Side-chain requirements for a minibinder against an archaeal ferritin-like protein

The site on this archaeal ferritin-like diiron domain-containing protein poses a problem of mixed chemistry. Aromatic and aliphatic side chains lie among acidic and basic ones, on helices and neighbouring loops, so a binder must cover hydrophobic surface without leaving nearby charges buried and unpaired. All structures and outcomes described here are computed predictions, and none has been tested experimentally.

Target sequence: MEVVENLKEAIKGETEARKKYELFANKAEEERYKEIARLFRTISYAESIHIKNHLKALSKITESEADLNNIVSINEEEIKKKVDSTRNNLIQSISGETYEFKKMYKSFMKNAQKEEIFLAEFTFELARGAEKIHSKLFIDYLKKLDKDKAIEDIDLYMCEICGNVELREPPDVCPNCDHDKRFFKKM

Starting binder sequence: VSDETKLAIARTLERIFDRYFLKRGRRRRPAYAIEILQFFVDDFPEEERPFVREVVDAYARELDR

The binder is a 65-residue helical protein that meets the target mainly through its first two helices. In each round, swaps are made in the binder and compared with the running best, initially the starting design.

1. In p.Arg24Tyr + p.Glu35Phe + p.Glu48Tyr, binder Arg24 has no stable target contact to give up, Glu35 grazes target Phe118 and Leu119, and Glu48 forms a salt bridge with target Arg182. The variant underperforms in silico and is set aside. Both Tyr24 and Phe35 reach target Phe118, and Tyr24 hydrogen-bonds to target Glu125, but Tyr48 finds no partner. Losing the salt bridge, along with binder Thr12's hydrogen bond to target Asp180, may outweigh the new packing.

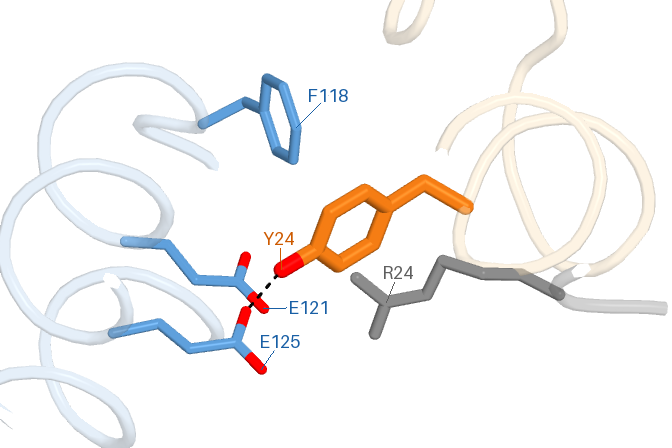
Close-up of p.Arg24Tyr near target Phe118, Glu121 and Glu125, with the old binder laid onto the new pose (old side chain gray, new one orange, target residues blue). Only one of the repeated predictions is pictured each time, with dashes for its possible hydrogen bonds; the text counts only contacts that most of the models share.

2. The next round is p.Arg15Gln + p.Ile16Leu + p.Arg29Ser + p.Pro45Ala. On helix 1, Arg15 touches target Val173 and hydrogen-bonds to the Asp178 backbone, while Ile16 skims target residues 177–179. The binder's loop residues Arg29 and Pro45 meet target Glu116 and Phe118, and Phe183, respectively. Predicted binding is greatly reduced, and the starting design stays. The pose shifts, and of the new residues only Leu16 engages the target, at His179. Shortening several contacting side chains together probably removes too much support.

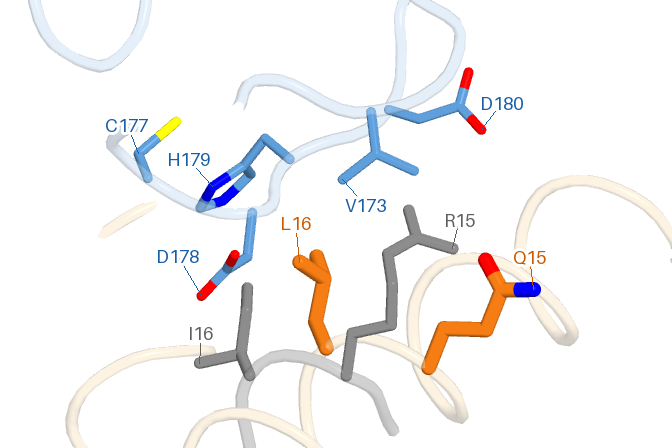
The swaps p.Arg15Gln + p.Ile16Leu beside target Val173, Asp178 and His179.

3. The single swap p.Phe39Met alters a helix 2 residue nestled among target Asn53, Lys56, Ala57, Lys60, Leu119, Phe122 and Thr123. It ranks worse and is dropped. Met39 keeps the backbone hydrogen bond to target Lys56 but no longer reaches Ala57, Lys60 or Thr123. A flexible thioether chain apparently fills this pocket less completely than a flat ring.

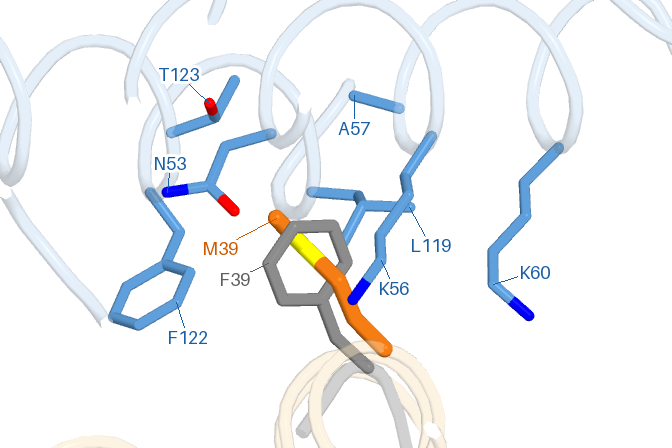
The swap p.Phe39Met among target Asn53, Lys56, Leu119 and Phe122.

4. With p.Glu35Leu, a helix 2 acid that only brushes target Phe118 and Leu119 becomes hydrophobic. Predicted binding is essentially unchanged, so the running best stands. Leu35 does settle against target Leu119, but this contact seems too peripheral to matter.

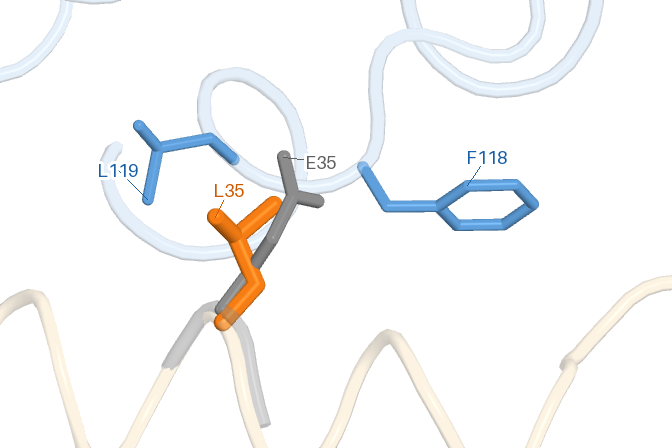
The swap p.Glu35Leu next to target Phe118 and Leu119.

5. In p.Arg15Lys + p.Tyr32Ile + p.Phe39Trp, the binder residues replaced lie against target Val173 and Asp178, against Phe118, and in the pocket beside Lys56, respectively. The variant is inferior by the score and is not kept. Ile32 still meets target Phe118, but Lys15 lacks the hydrogen bond to the Asp178 backbone, and Trp39 misses target Lys60 and Thr123. The indole may fit the pocket poorly, although the accompanying swaps could also be responsible.

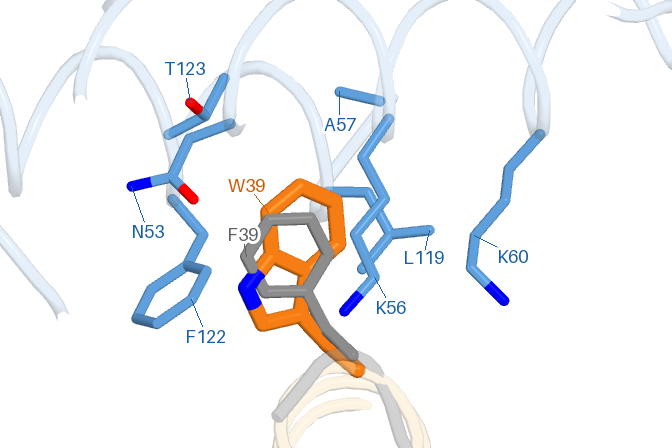
The swap p.Phe39Trp among target Lys56, Lys60, Phe122 and Thr123.

6. The combination p.Arg15Met + p.Tyr20Phe + p.Glu48Arg changes the binder's partners for target Val173 and Asp178, Phe122, and Arg182, respectively. It ranks far worse and is discarded. The complex cannot be modelled with confidence, so no new contacts can be read. Plausibly, Arg48 repels target Arg182 while Met15 removes a hydrogen-bond donor from an acidic loop.

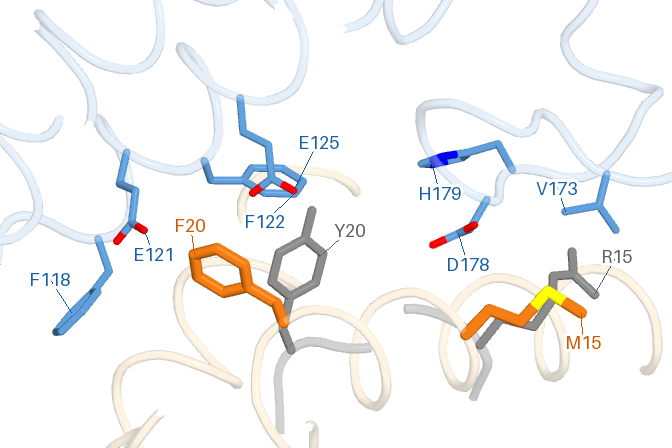
The swaps p.Arg15Met + p.Tyr20Phe with target Phe122, Glu125, Val173 and Asp178.

7. In p.Phe21Tyr + p.Arg29His + p.Tyr32Glu, binder Phe21 has no lasting target contact, whereas Arg29 and Tyr32 both touch target Phe118, and Arg29 pairs with target Glu116. The variant performs about equally in silico and is not adopted. Tyr21 and His29 make no persistent contact, while Glu32 still rests on target Phe118. Neither the salt bridge nor the ring at binder position 32 appears essential.

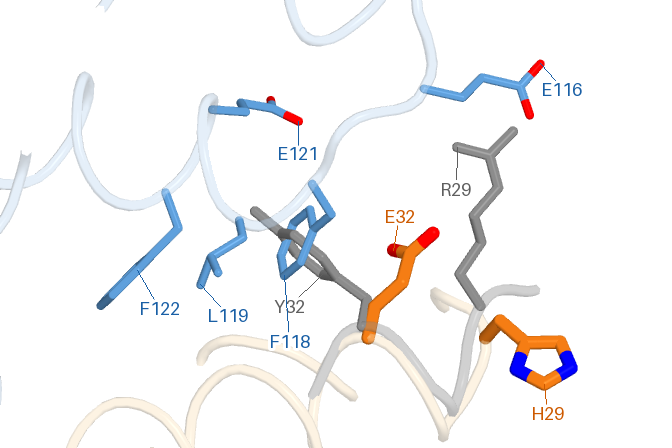
The swaps p.Arg29His + p.Tyr32Glu near target Glu116 and Phe118.

8. The swap p.Arg24Phe replaces a helix 1 arginine that has no regular partner on the target. Predicted binding is improved, and this becomes the running best. Phe24 lies against target Phe118; binder Arg27 now does too, and both it and Lys23 form salt bridges with target Glu121. The ring probably covers exposed hydrophobic surface and helps seat its charged neighbours.

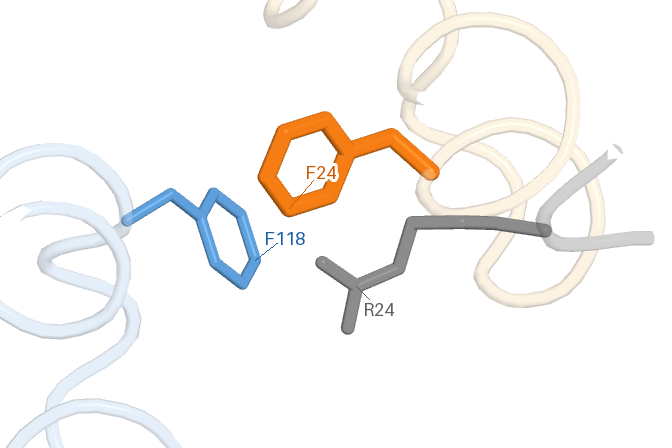
The swap p.Arg24Phe at target Phe118, with the old binder laid onto the new pose.

9. Next comes p.Tyr20Trp + p.Arg29His + p.Ile36Val + p.Asp43Asn. Binder Tyr20 and Ile36 contact target Phe122, Arg29 meets target Glu116 and Phe118, and Asp43 touches target Ile161 while pairing with Lys52 and Lys56. The variant outperforms the running best in silico and replaces it. Trp20 spans target Phe122 and Glu125, His29 and Val36 retain the contacts with Phe118 and Phe122, and Asn43 trades the salt bridges for a hydrogen bond to target Lys56. The broader indole may help, but no swap can be credited individually.

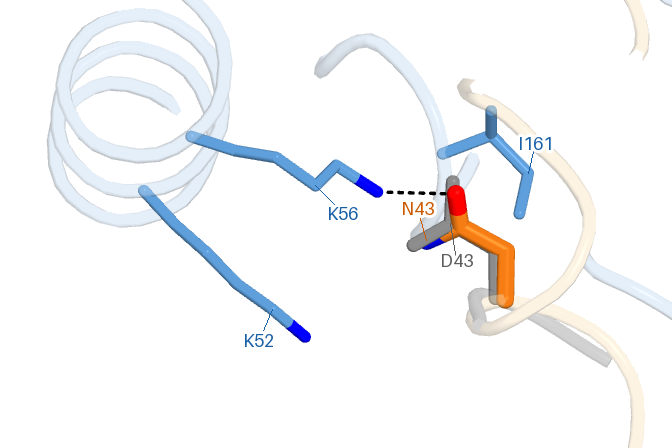
The swap p.Asp43Asn beside target Lys52, Lys56 and Ile161.

10. In p.Ala8Leu + p.Tyr32Ala + p.Phe40Asn, binder Ala8 is just within reach of target Asp180, Tyr32 rests on target Phe118, and Phe40 sits among target Phe122, Leu126, Ile161 and His179. The result is superior by the score, and all three swaps are carried forward. Leu8 remains marginal, Ala32 still touches target Phe118, and Asn40 hydrogen-bonds to target His179. Binder Ile16 also gains contact with His179, and binder His29 bonds to target Glu116. Removing two bulky rings may let the helices settle more favourably, though the contributions are not separable.

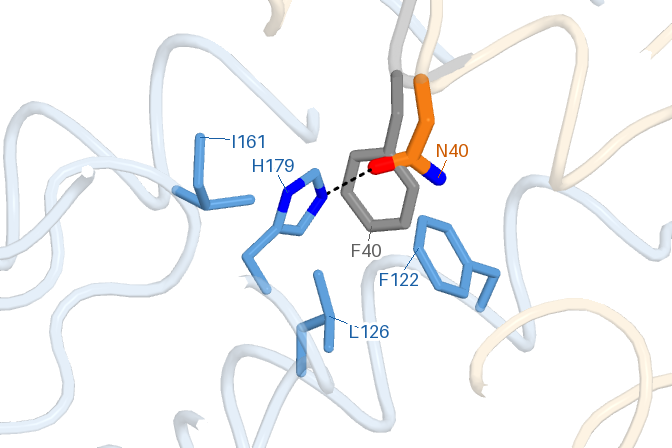
The swap p.Phe40Asn among target Phe122, Leu126, Ile161 and His179.

11. The reversion p.Asn43Asp acts on a binder residue that now touches only target Ile161. It ranks about level, and Asn43 is retained. Asp43 keeps that contact without recovering its earlier salt bridges, which suggests that charge matters little here in this background.

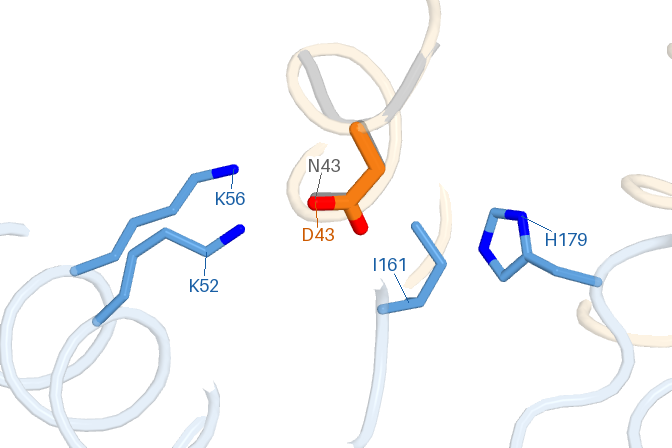
The swap p.Asn43Asp near target Lys52, Lys56 and Ile161.

12. The set p.Phe24Lys + p.Arg27Lys + p.Val36Tyr + p.Phe44Trp alters binder contacts with target Phe118 and Glu121, Gln113 and Glu121, Phe122, and His179 and Phe183, respectively. Predicted binding falls sharply, and the set is rejected. Lys24 leaves target Phe118 to pair with Glu125, Lys27 disengages, and Trp44 keeps only target Phe183. Tyr36 reaches further, to target Leu126, His179 and the Cys177 backbone. Losing the ring at position 24 is a likely contributor, given round 8.

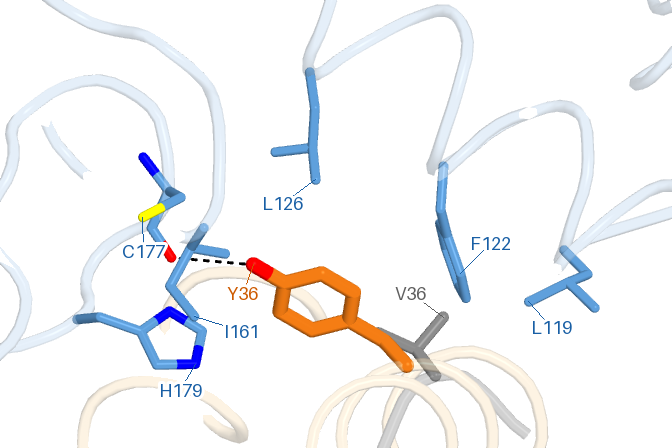
The swap p.Val36Tyr among target Phe122, Leu126, Cys177 and His179.

13. In p.Thr12His + p.Ile16Lys + p.Val36Met + p.Glu48Gln, binder Thr12 and Ile16 flank target His179, Val36 touches target Phe122, and Glu48 pairs with target Arg182. The variant ranks worse, leaving the running best in place. His12 hydrogen-bonds to target Asp180, Lys16 pairs with target Asp178, and Met36 extends to target Phe118 and Leu119, while Gln48 holds Arg182 by a hydrogen bond alone. These richer contacts do not explain the decline; the cost of stripping water from the new polar groups, or the lost salt bridge, might.

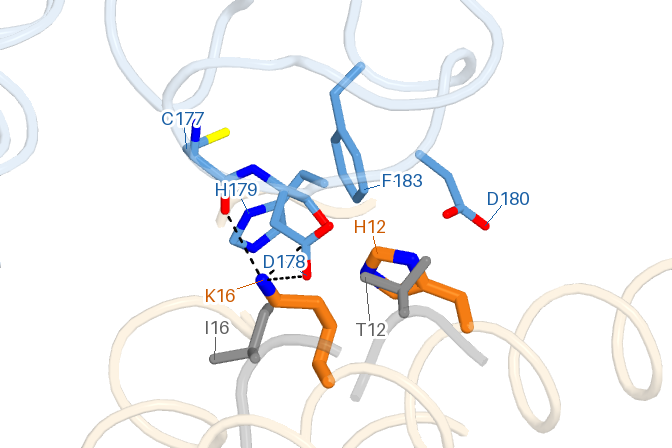
The swaps p.Thr12His + p.Ile16Lys beside target Asp178, His179 and Asp180.

14. The round p.Trp20Tyr + p.His29Arg + p.Val36Ile + p.Arg65Gln restores three starting residues and alters the binder's free terminus. Beforehand, Trp20 covers target Phe122 and Glu125, His29 meets target Glu116 and Phe118, and Val36 touches Phe122. The design underperforms in silico and is not taken further. Tyr20 adds a hydrogen bond to target Glu125 and Ile36 reaches target Leu119, but Arg29 loses Glu116 and Gln65 makes no contact. The restored trio seems collectively less suitable, consistent with round 9.

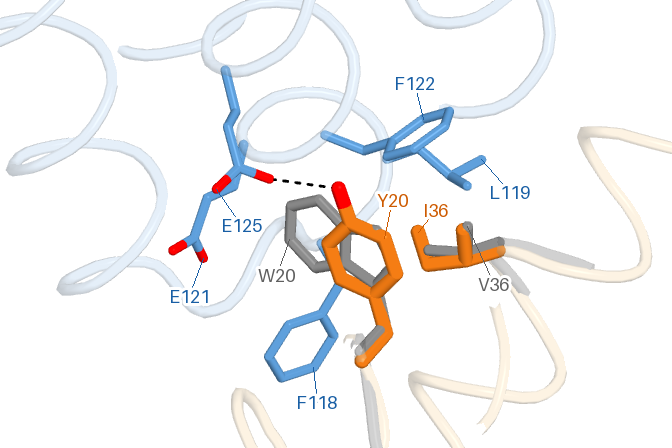
The swaps p.Trp20Tyr + p.Val36Ile near target Leu119, Phe122 and Glu125.

15. In p.Arg15Val + p.Lys23Leu + p.Asn43Tyr, binder Arg15 engages target Val173 and Asp178, Lys23 pairs with target Glu125, and Asn43 touches target Ile161. Predicted binding is about the same, and nothing is carried forward. Val15 keeps only its packing against Asp178 and Leu23 disengages, while Tyr43 adds target His179 and a hydrogen bond to Asn53. Gains may offset losses, especially as binder Arg19 takes over the pairing with Glu125.

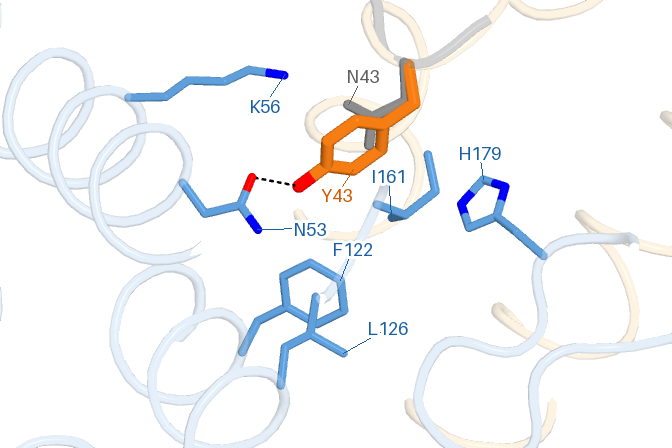
The swap p.Asn43Tyr among target Asn53, Ile161 and His179.

16. With p.Ala32Pro + p.Glu35Ala + p.Asn40Ser + p.Glu48Asp, the binder residues replaced contact target Phe118, Leu119, His179 and Arg182, respectively. The outcome is inferior by the score, so the running best holds. Pro32 and Asp48 preserve their contacts, but Ala35 and Ser40 scarcely reach the target. The lost hydrogen bond to target His179 may contribute, as may strain from proline in helix 2.

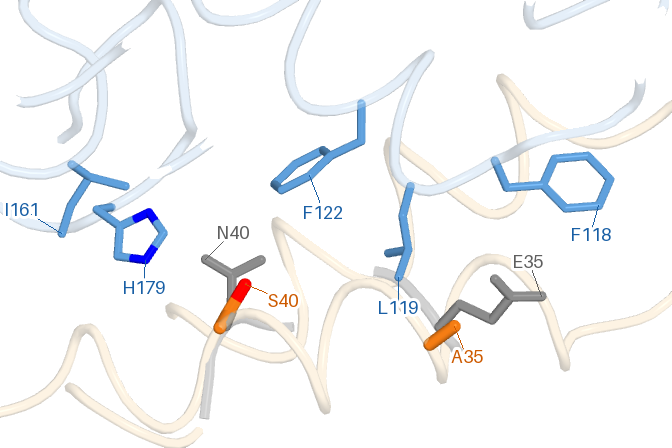
The swaps p.Glu35Ala + p.Asn40Ser near target Leu119, Phe122 and His179.

17. The swap p.Ala32Trp enlarges a helix 2 residue lying against target Phe118. Predicted binding is reduced, and alanine stays. Trp32 contacts target Glu116 and Phe118, but binder His29 loses its packing on both. The indole apparently displaces a neighbour from surface that was already covered.

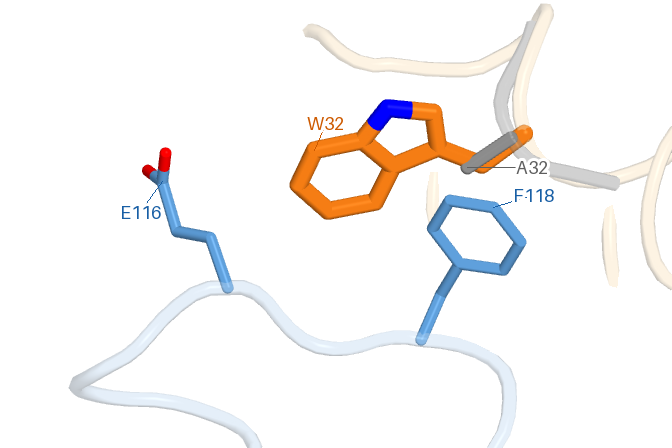
The swap p.Ala32Trp beside target Glu116 and Phe118.

18. The swap p.Phe24Tyr adds a hydroxyl to the binder ring resting on target Phe118 and Glu121. It ranks worse and is not retained. Tyr24 keeps both contacts and hydrogen-bonds to Glu121, but along helix 1, Ile16 loses target His179, Arg19 loses the target Pro175 backbone, and Trp20 moves off target Glu125. Accommodating the hydroxyl may disturb the helix's fit by more than the new bond repays.

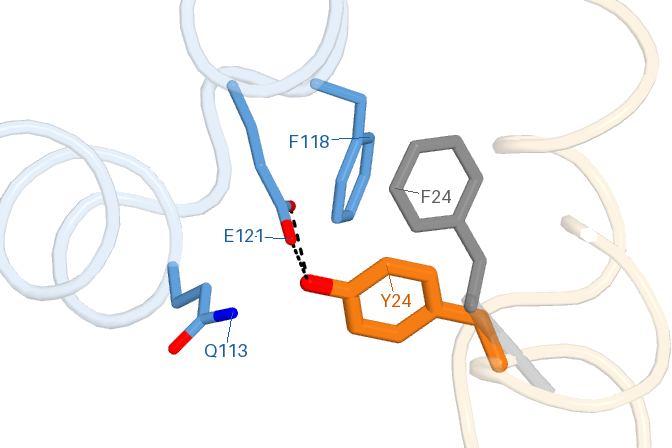
The swap p.Phe24Tyr near target Gln113, Phe118 and Glu121.

The best design overall is that of round 10, carrying p.Ala8Leu + p.Tyr20Trp + p.Arg24Phe + p.Arg29His + p.Tyr32Ala + p.Ile36Val + p.Phe40Asn + p.Asp43Asn. It ranks far better than the starting design, and its interface is predicted with confidence.

Final binder sequence: VSDETKLLIARTLERIFDRWFLKFGRRRHPAAAIEVLQFNVDNFPEEERPFVREVVDAYARELDR

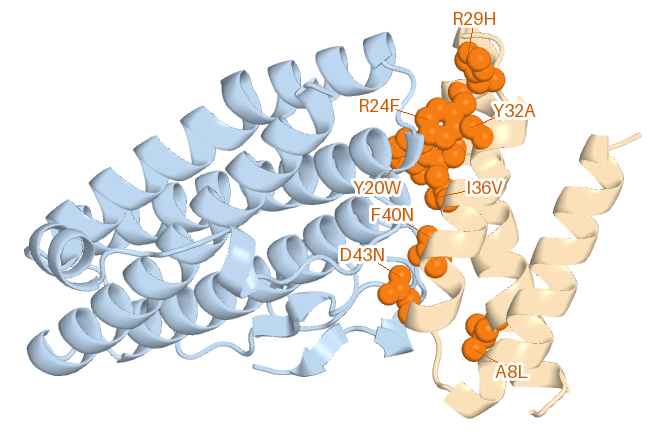
The final complex, with the target pale blue, the binder pale orange and side chains that differ from the start as orange spheres.

The predictions favour a binder with phenylalanine at two positions: 24, against target Phe118, and 39, in the pocket lined by target Lys56, Leu119 and Phe122. Single swaps support both. They also favour alanine over tryptophan at binder position 32, leaving room for His29. Binder Trp20 and Val36 over target Phe122, and Asn40 at target His179, are favoured only as parts of combinations.

Around this core, the preferred model has basic residues at binder positions 15, 19, 23 and 27 facing target Asp178, Glu121 and Glu125, although not all appear indispensable. Binder Thr12, Ile16, Phe44 and Pro45 cover target His179 and Phe183. An acid at binder position 48 pairs with target Arg182, and every variant lacking it ranks worse, though always alongside other swaps. Positions 35 and 43 appear tolerant. The predictions argue against methionine at 39, tyrosine at 24 and tryptophan at 32, and more generally against adding bulk or hydrogen bonds at the expense of neighbouring contacts.